# Substitutions at the interface of a minibinder with a UPF0178 protein

The starting design was a helical, 66-residue minibinder set against UPF0178 protein GDI0551/Gdia_1457 from Gluconacetobacter diazotrophicus. All structures and outcomes described here were computed rather than measured.

Target sequence: MIRIFIDADACPVRDETYRVAQRHGLQTFVVSNRMIAIPSSPLIERIVVTQGMDVADDWIAEQVNAHDIVISADIPLAARCVARGACVLDPRGRILDEDAIGMALAMRNLMEDLRATGAITQGGRGFTRADRSTFLSALDTAVVRGRKRAAQAR

Starting design: PSLAEVFRDPRDRRLVERFRARFLPYARRQRELGLDEGDPELRYLGDNARSMSAAEFVRHARRLFQ

Predicted complex (target, then binder):
């Protein structure tokens, strides 16, 4: 059974995730160190962890398996989840496999180095309606593919 | 306006070019594996990164990876 885990701290696509989860009947965990408002649904469960660095990440990484989908932009969490065989999807709809994680780390390091030299100002990055549509489609595709894989493994 | 267009320091340009050189084979591999399916930004950058200025490339790569 495919489950969805949302790393809900600063997640801009919770509503899109709920729509796909309800459409496909998937158990969904909304994981955060805060009380995040969630829909009233038997499929959607809030997991409130204690505050602290990495507590939500640890919970998610310990729960996931190869059938699960994780929604997160947190690169260390993504690496741990991929190592357990889970599919990690970032809020812009990209699958974070090992190669993508390496590129994201390289990009982060580049921007830090450029900002340290004064070459780049902060800001200017937005999350758009097109990003939401792309994520919605990507998550739906990931669920359909995961179901086909699960059916073939029987 | 983006300050990436003011890459006057050769060090900054070298950093960008090193990242571009790593990006190109990554984008090719993602296409070969079908992992860029439904990701028009990755496809676009993969197709055009070689010919972009450093400023254009960083602007698109920021959007893609951040």
């Amino acid at each position: 059974m495919i489950r969805i885990f949302i790393d809900a701290d600063a997640c801009p696509v919770r509503d899109e995730t709920y729509r796909v989860a309800q459409r496909h009947g998937l158990q969904t965990f909304v994981v955060s160190n805060r009380m995040i408002a969630i829909p009233s649904s038997p499929l959607i469960e809030r997991i409130v962890v204690t505050q602290g660095m990495d507590v939500a990440d640890d919970w998610i990484a310990e729960q996931v398996n190869a059938h699960d989908i994780v929604i997160s932009a947190d690169i260390p969490l993504a690496a741990r989840c991929v190592a357990r065989g889970a599919c990690v999807l970032d809020p812009r709809g990209r699958i974070l496999d090992e190669d993508a994680i390496g590129m994201a780390l390289a990009m982060r390091n580049l921007m830090e180095d450029l900002r340290a030299t004064g070459a780049i100002t902060q800001g200017g990055r937005g999350f758009t309606r097109a990003d939401r549509s792309t994520f919605l489609s990507a998550l739906d595709t990931a669920v359909v593919r995961g179901r086909k894989r699960a059916a073939q493994a029987r | 306006p983006s300050l990436a267009e003011v890459f006057r320091d050769p060090r900054d340009r070298r950093l960008v070019e090193r990242f571009r050189a790593r990006f190109l084979p990554y984008a090719r591999r993602q296409r070969e594996l079908g992992l860029d399916e439904g990701d028009p930004e990755l496809r676009y950058l993969g197709d055009n990164a070689r010919s972009m200025s450093a400023a254009e490339f960083v602007r698109h790569a920021r959007r893609l990876f951040q």

The binder's second and fourth helices lay against a largely nonpolar target helix. Binder Phe19, Phe23, Tyr26 and Phe65 gathered around target Met103, with Phe19 also reaching Ala106, Met107 and Leu110. Binder Arg29, Glu37 and Asp39 formed salt bridges with target Asp99, Arg145 and Arg94, respectively.

## 1. Positions 7, 12, 30 and 37

The first mutant changed phenylalanine 7 to isoleucine, aspartate 12 to asparagine, glutamine 30 to aspartate and glutamate 37 to aspartate. Phe7 had no lasting contact, Asp12 rested on target Leu114, Gln30 grazed target Asp97 and Asp99, and Glu37 paired with target Arg145.

With these substitutions, the binder was predicted to bind about as before, and they were not kept. Ile7 brushed target Leu114, Asn12 stayed against it, and Asp30 disengaged. The shorter Asp37 lost its salt bridge, but the binder shifted and its Arg29 gained one with target Asp97, possibly compensating.

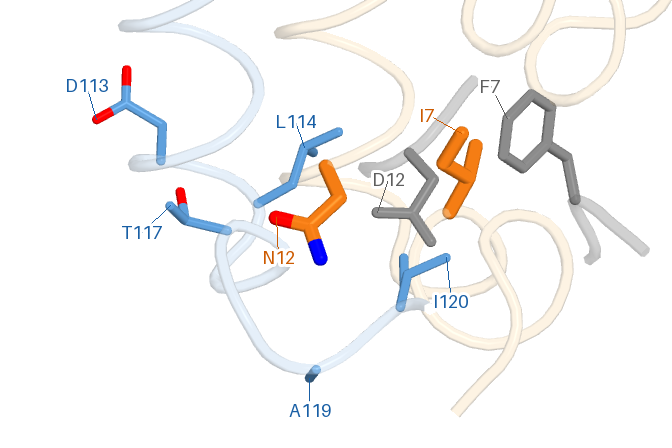
Aspartate 12 to asparagine and phenylalanine 7 to isoleucine near target Leu114, with old side chains gray, new ones orange and target residues blue. The close-ups each come from a single predicted structure, whose polar contacts are dashed; the text goes by what most predictions agree on, which may be fewer bonds.

## 2. Positions 15 and 19

In the second helix, leucine 15 to tyrosine accompanied phenylalanine 19 to threonine. Leu15 had touched target Asp113, while Phe19 spanned the nonpolar patch.

One would expect this mutant to bind about as tightly as the starting design, which was retained. Thr19 reached only target Met107 and Leu110, whereas Tyr15 lay along target Asn109 and Leu110 and hydrogen-bonded to Asp113. The added ring may have offset the lost one.

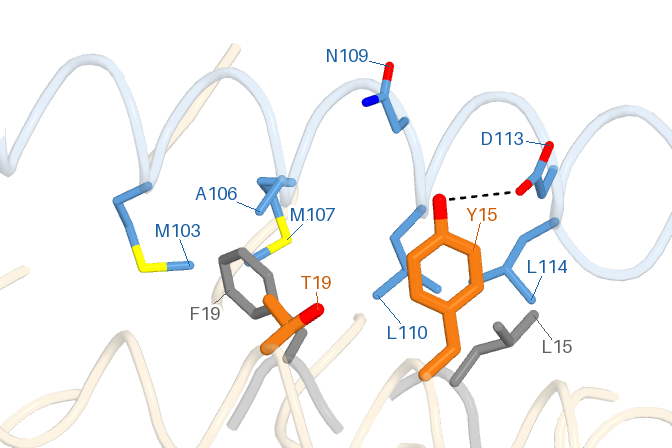
Phenylalanine 19 to threonine and leucine 15 to tyrosine, with target Met107, Leu110 and Asp113.

## 3. Positions 12, 30, 61 and 64

This mutant combined aspartate 12 to serine, glutamine 30 to serine, alanine 61 to tryptophan and leucine 64 to glycine. Asp12 and Gln30 had the contacts described above. In the fourth helix, Ala61 grazed target Met107, and Leu64 held target Arg94 through packing and a backbone hydrogen bond.

Bearing these substitutions, the binder was predicted to bind far less strongly, and they were discarded. Ser12 hydrogen-bonded to target Thr117, Ser30 disengaged, and Gly64 kept only the backbone bond. Trp61 met target Met107 and Met111, while binder Phe65 left target Met103. Crowding by tryptophan or helix loosening by glycine could have been responsible, but neither was tested alone.

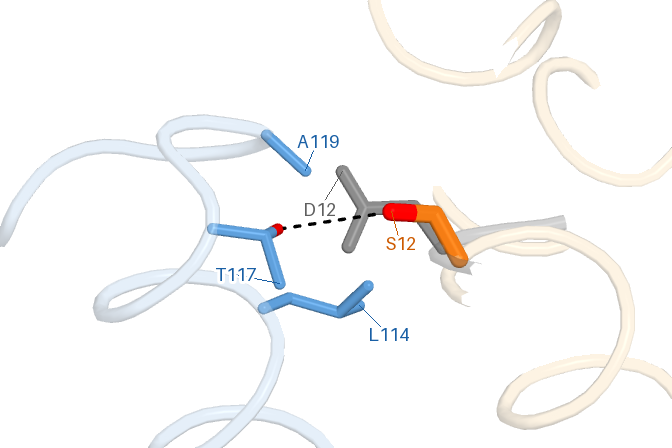
Aspartate 12 to serine, with target Leu114, Thr117 and Ala119.

## 4. Position 12

Aspartate 12 to proline replaced a second-helix residue resting on target Leu114. Once proline was introduced, computed binding stayed much the same, and the substitution was dropped. Pro12 touched target Ala119 instead, suggesting that the aspartate's contact was replaceable.

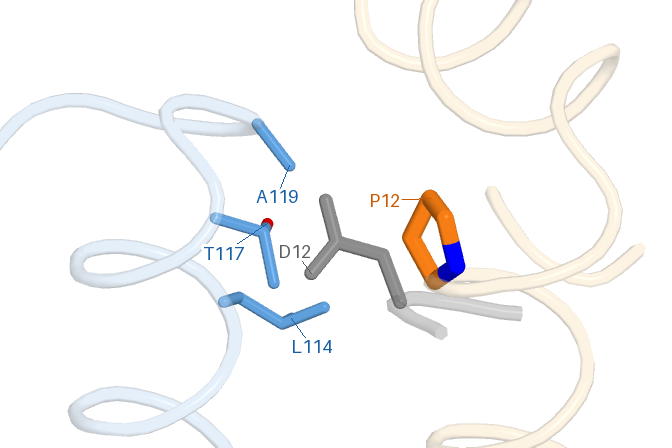
Aspartate 12 to proline, with target Leu114 and Ala119.

## 5. Position 62

Arginine 62 to tryptophan altered a fourth-helix residue lying on target Met107 and Met111. One would expect this mutant to bind more tightly than the starting design, and it became the best design so far. Trp62 kept both methionines and extended to target Ile120 and Thr121. Its broad ring probably covered nonpolar surface that this design had left underfilled.

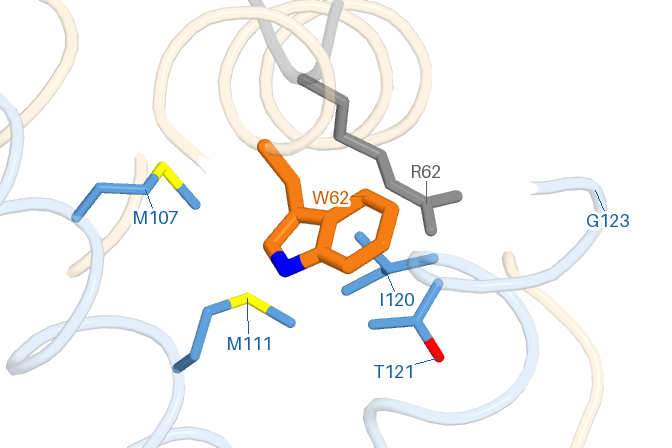
Arginine 62 to tryptophan, with target Met107, Met111, Ile120 and Thr121.

## 6. Positions 15, 26, 35 and 58

The substitutions were leucine 15 to arginine, tyrosine 26 to phenylalanine, leucine 35 to tyrosine and valine 58 to phenylalanine. Leu15 had touched target Asp113 and Leu114, and Tyr26 target Asp99, Ala100 and Met103. Loop residue Leu35 skimmed target Ile95, Asp97 and Arg145, while fourth-helix Val58 met target Ile120.

Bearing all four, the binder was predicted to bind slightly more strongly, and they were carried forward. Arg15 formed a salt bridge with target Asp113, Phe26 preserved the earlier contacts, and Tyr35 settled onto the residues leucine had skimmed. Phe58 reached target Leu110, Met111 and Leu114. Charge pairing and fuller packing were both plausible contributors.

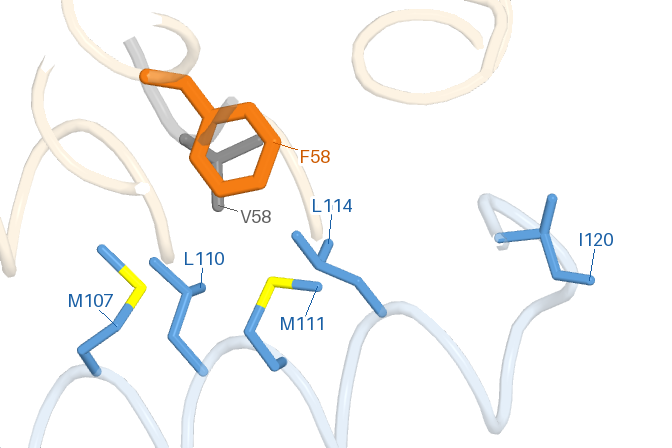
Valine 58 to phenylalanine, with target Leu110, Met111, Leu114 and Ile120.

## 7. Position 62

Tryptophan 62 to arginine removed a ring now touching target Met111, Gln122 and Gly123. With arginine restored, predicted binding was essentially unchanged, and Trp62 stayed. Arg62 lay on target Met111 and hydrogen-bonded to the Thr121 backbone. Binder Phe58, now covering nearby nonpolar surface, may have made tryptophan less important.

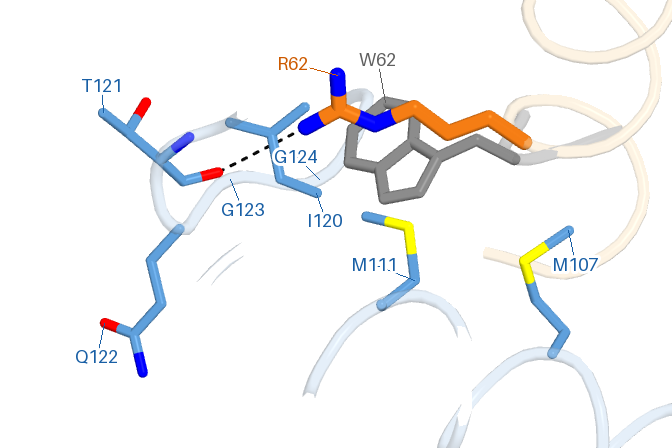
Tryptophan 62 to arginine, with target Met111, Thr121, Gln122 and Gly123.

## 8. Position 39

Aspartate 39 to tryptophan replaced a loop residue that formed a salt bridge with target Arg94. One would expect binding about as tight as that of the best design so far, which was retained. Trp39 lay against the same arginine, so aromatic packing may have stood in for the charge pair.

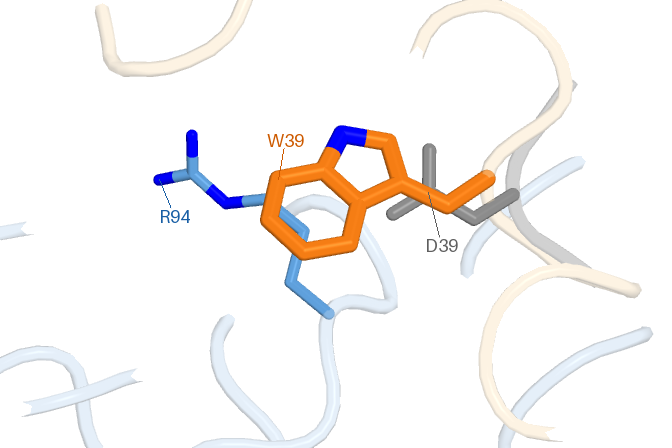
Aspartate 39 to tryptophan, with target Arg94.

## 9. Position 62

Tryptophan 62 to glutamine again replaced the ring beside target Met111, Gln122 and Gly123. Bearing glutamine, the binder had similar modelled binding strength, and the substitution was not kept. Gln62 touched only target Met111, further suggesting that this background did not need a large ring there.

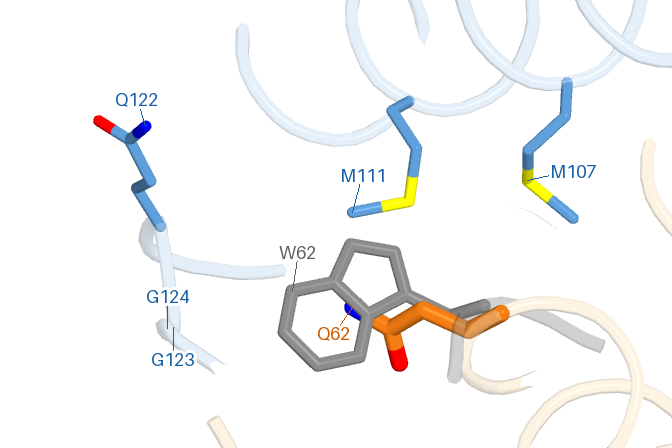
Tryptophan 62 to glutamine, with target Met111, Gln122 and Gly123.

## 10. Positions 15, 32, 35 and 62

Tryptophan 62 to glutamine was repeated alongside arginine 15 to leucine, glutamate 32 to arginine and tyrosine 35 to arginine. Arg15 had paired with target Asp113, Glu32 had no stable partner, and Tyr35 covered target Ile95, Asp97 and Arg145.

Once these were introduced, the binder was predicted to bind much as before, and none was retained. Leu15 lost the salt bridge, Arg32 remained free, and Gln62 touched target Met111. Arg35 kept target Ile95 and paired with Asp97, perhaps balancing the losses.

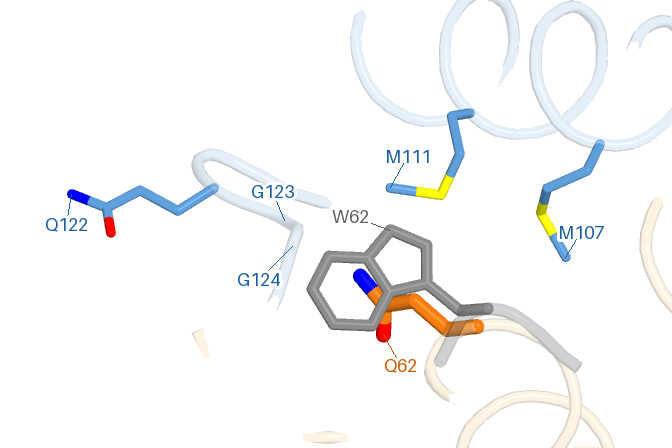
Tryptophan 62 to glutamine in the combined mutant, with target Met107 and Met111.

## 11. Positions 12 and 30

Aspartate 12 to leucine and glutamine 30 to arginine both altered the second helix. Asp12 had touched target Leu114 and hydrogen-bonded to Thr117, while Gln30 hydrogen-bonded to target Asp97.

One would expect this mutant to bind more tightly, and it became the best design so far. Leu12 rested on target Leu114, joined by binder Phe7. Arg30 formed a salt bridge with target Asp97 and a hydrogen bond to the Ile95 backbone. The nonpolar match, the charge pair or both may have helped.

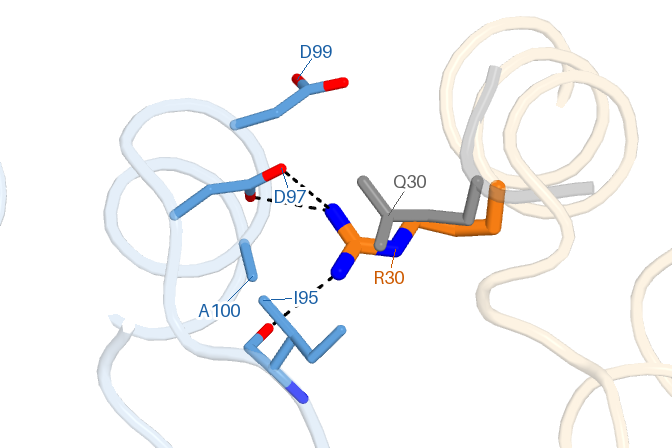
Glutamine 30 to arginine, with target Ile95 and Asp97.

## 12. Position 15

Arginine 15 to leucine, now alone, replaced the salt-bridge partner of target Asp113. Bearing leucine, the binder was predicted to bind with about unchanged strength, and Arg15 stayed. Leu15 only brushed target Leu110, Asp113 and Leu114, implying that the bridge added little, as is common where water competes for charges.

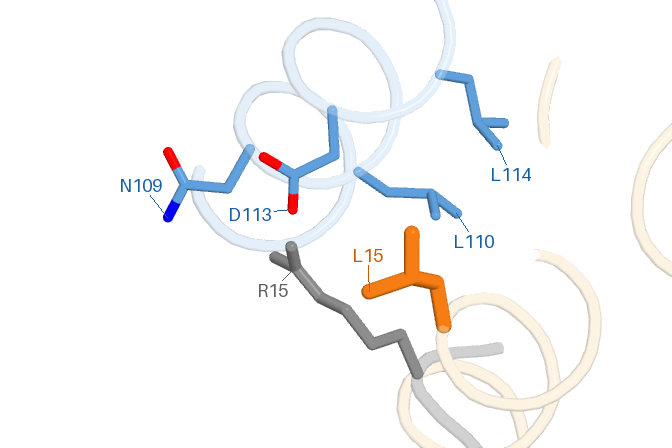
Arginine 15 to leucine, with target Leu110, Asp113 and Leu114.

## 13. Position 37

Glutamate 37 to alanine shortened a loop residue that by now only grazed target Arg145. With alanine in place, computed binding remained about the same, and the substitution was set aside. Ala37 made no lasting contact, and there had probably been little to lose.

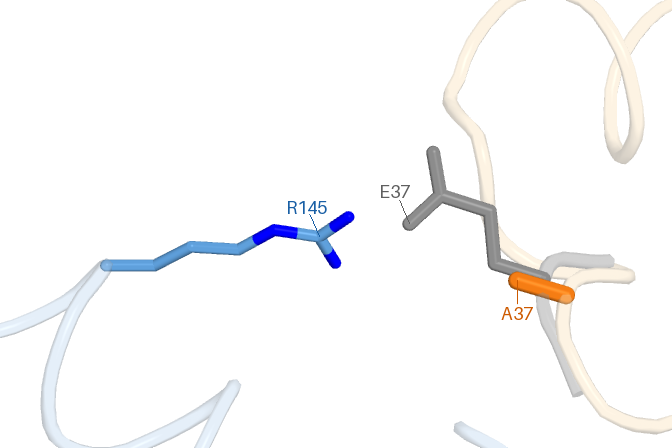
Glutamate 37 to alanine, with target Arg145.

## 14. Position 62

Tryptophan 62 to arginine was tested in the newer background, where the ring lay on target Met107 and Met111. One would expect roughly equal binding, and Trp62 was retained. Arg62 again touched target Met111 and hydrogen-bonded to the Thr121 backbone, apparently an even exchange.

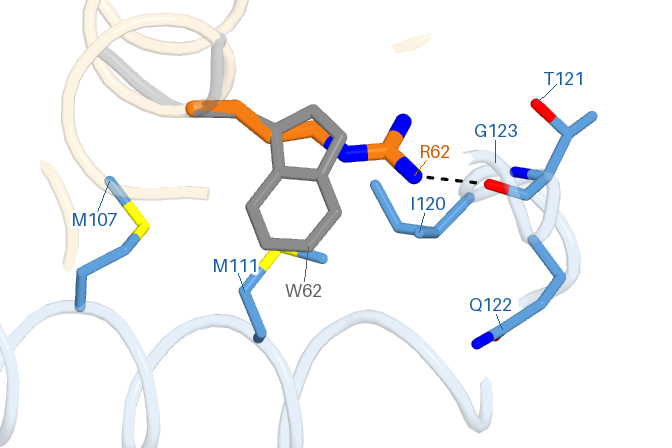
Tryptophan 62 to arginine, with target Met107, Met111 and Thr121.

## 15. Positions 15 and 22

Arginine 15 to leucine and arginine 22 to glycine replaced second-helix partners of target Asp113 and Met103, respectively. Bearing both, the binder had much the same predicted affinity, and neither was kept. Leu15 touched target Asp113 without a salt bridge, and Gly22 scarcely reached target Met103. The surrounding binder rings probably covered that methionine sufficiently.

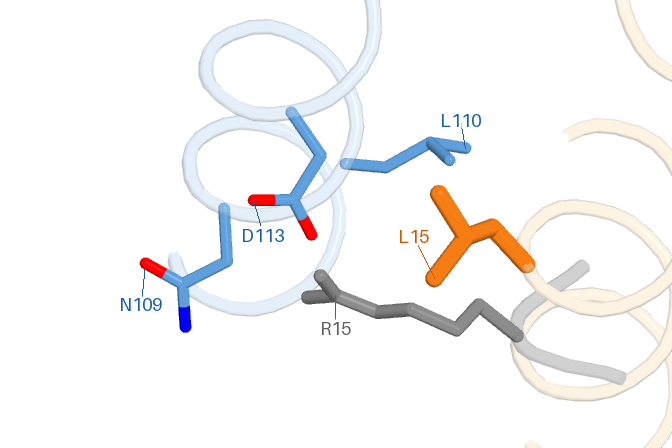
Arginine 15 to leucine, with target Asn109, Leu110 and Asp113.

## 16. Positions 35 and 66

Tyrosine 35 to histidine accompanied glutamine 66 to glycine. Tyr35 had rested on target Ile95 and Arg145, and the terminal Gln66 hydrogen-bonded to the backbone of target Arg125.

Once both were introduced, the binder was predicted to bind more loosely, and they were discarded. His35 kept target Ile95 and hydrogen-bonded to Arg145, but Gly66 merely grazed target Met107, and binder Leu64 lost its backbone bond to target Arg94. A more mobile terminus or the smaller ring at position 35 could explain the decline.

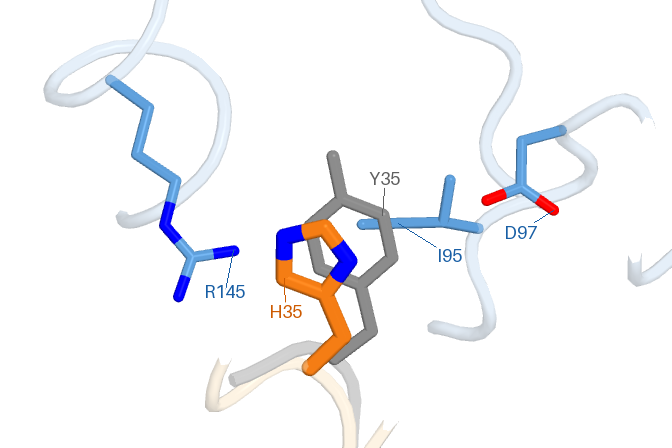
Tyrosine 35 to histidine, with target Ile95, Asp97 and Arg145.

## The final design and the target's preferences

Mutant 11 was the best overall and was predicted to bind far more tightly than the starting design. It carried Leu12, Arg15, Phe26, Arg30, Tyr35, Phe58 and Trp62.

Final design: PSLAEVFRDPRLRRRVERFRARFLPFARRRRELGYDEGDPELRYLGDNARSMSAAEFFRHAWRLFQ

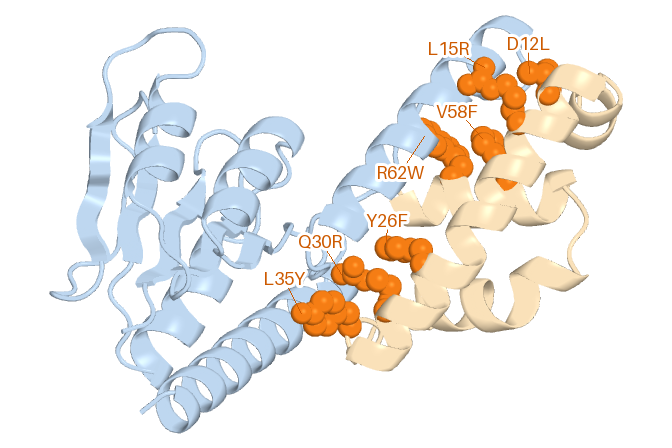
The final complex, with the target pale blue, the binder pale orange and side chains that differ from the start as orange spheres.

The predictions favored broad nonpolar coverage of the target helix. Binder phenylalanines 19, 23, 26 and 65 surrounded target Met103, Phe58 and Trp62 covered target Met107 and Met111, and Phe7 and Leu12 met target Leu114. Tryptophan at position 62 helped on its own, but arginine or glutamine served about equally in designs containing Phe58.

At the polar edge, the favored designs placed Arg30 against target Asp97 and Tyr35 against target Ile95 and Arg145, although neither benefit was isolated. Charges at binder positions 15, 22, 37 and 39 appeared dispensable. The predictions disfavored both combinations that put glycine at position 64 or 66, one including Trp61 and the other His35. They thus tentatively favored keeping position 61 small, retaining Tyr35 and avoiding glycine where the binder's terminus met target Arg94 and Arg125.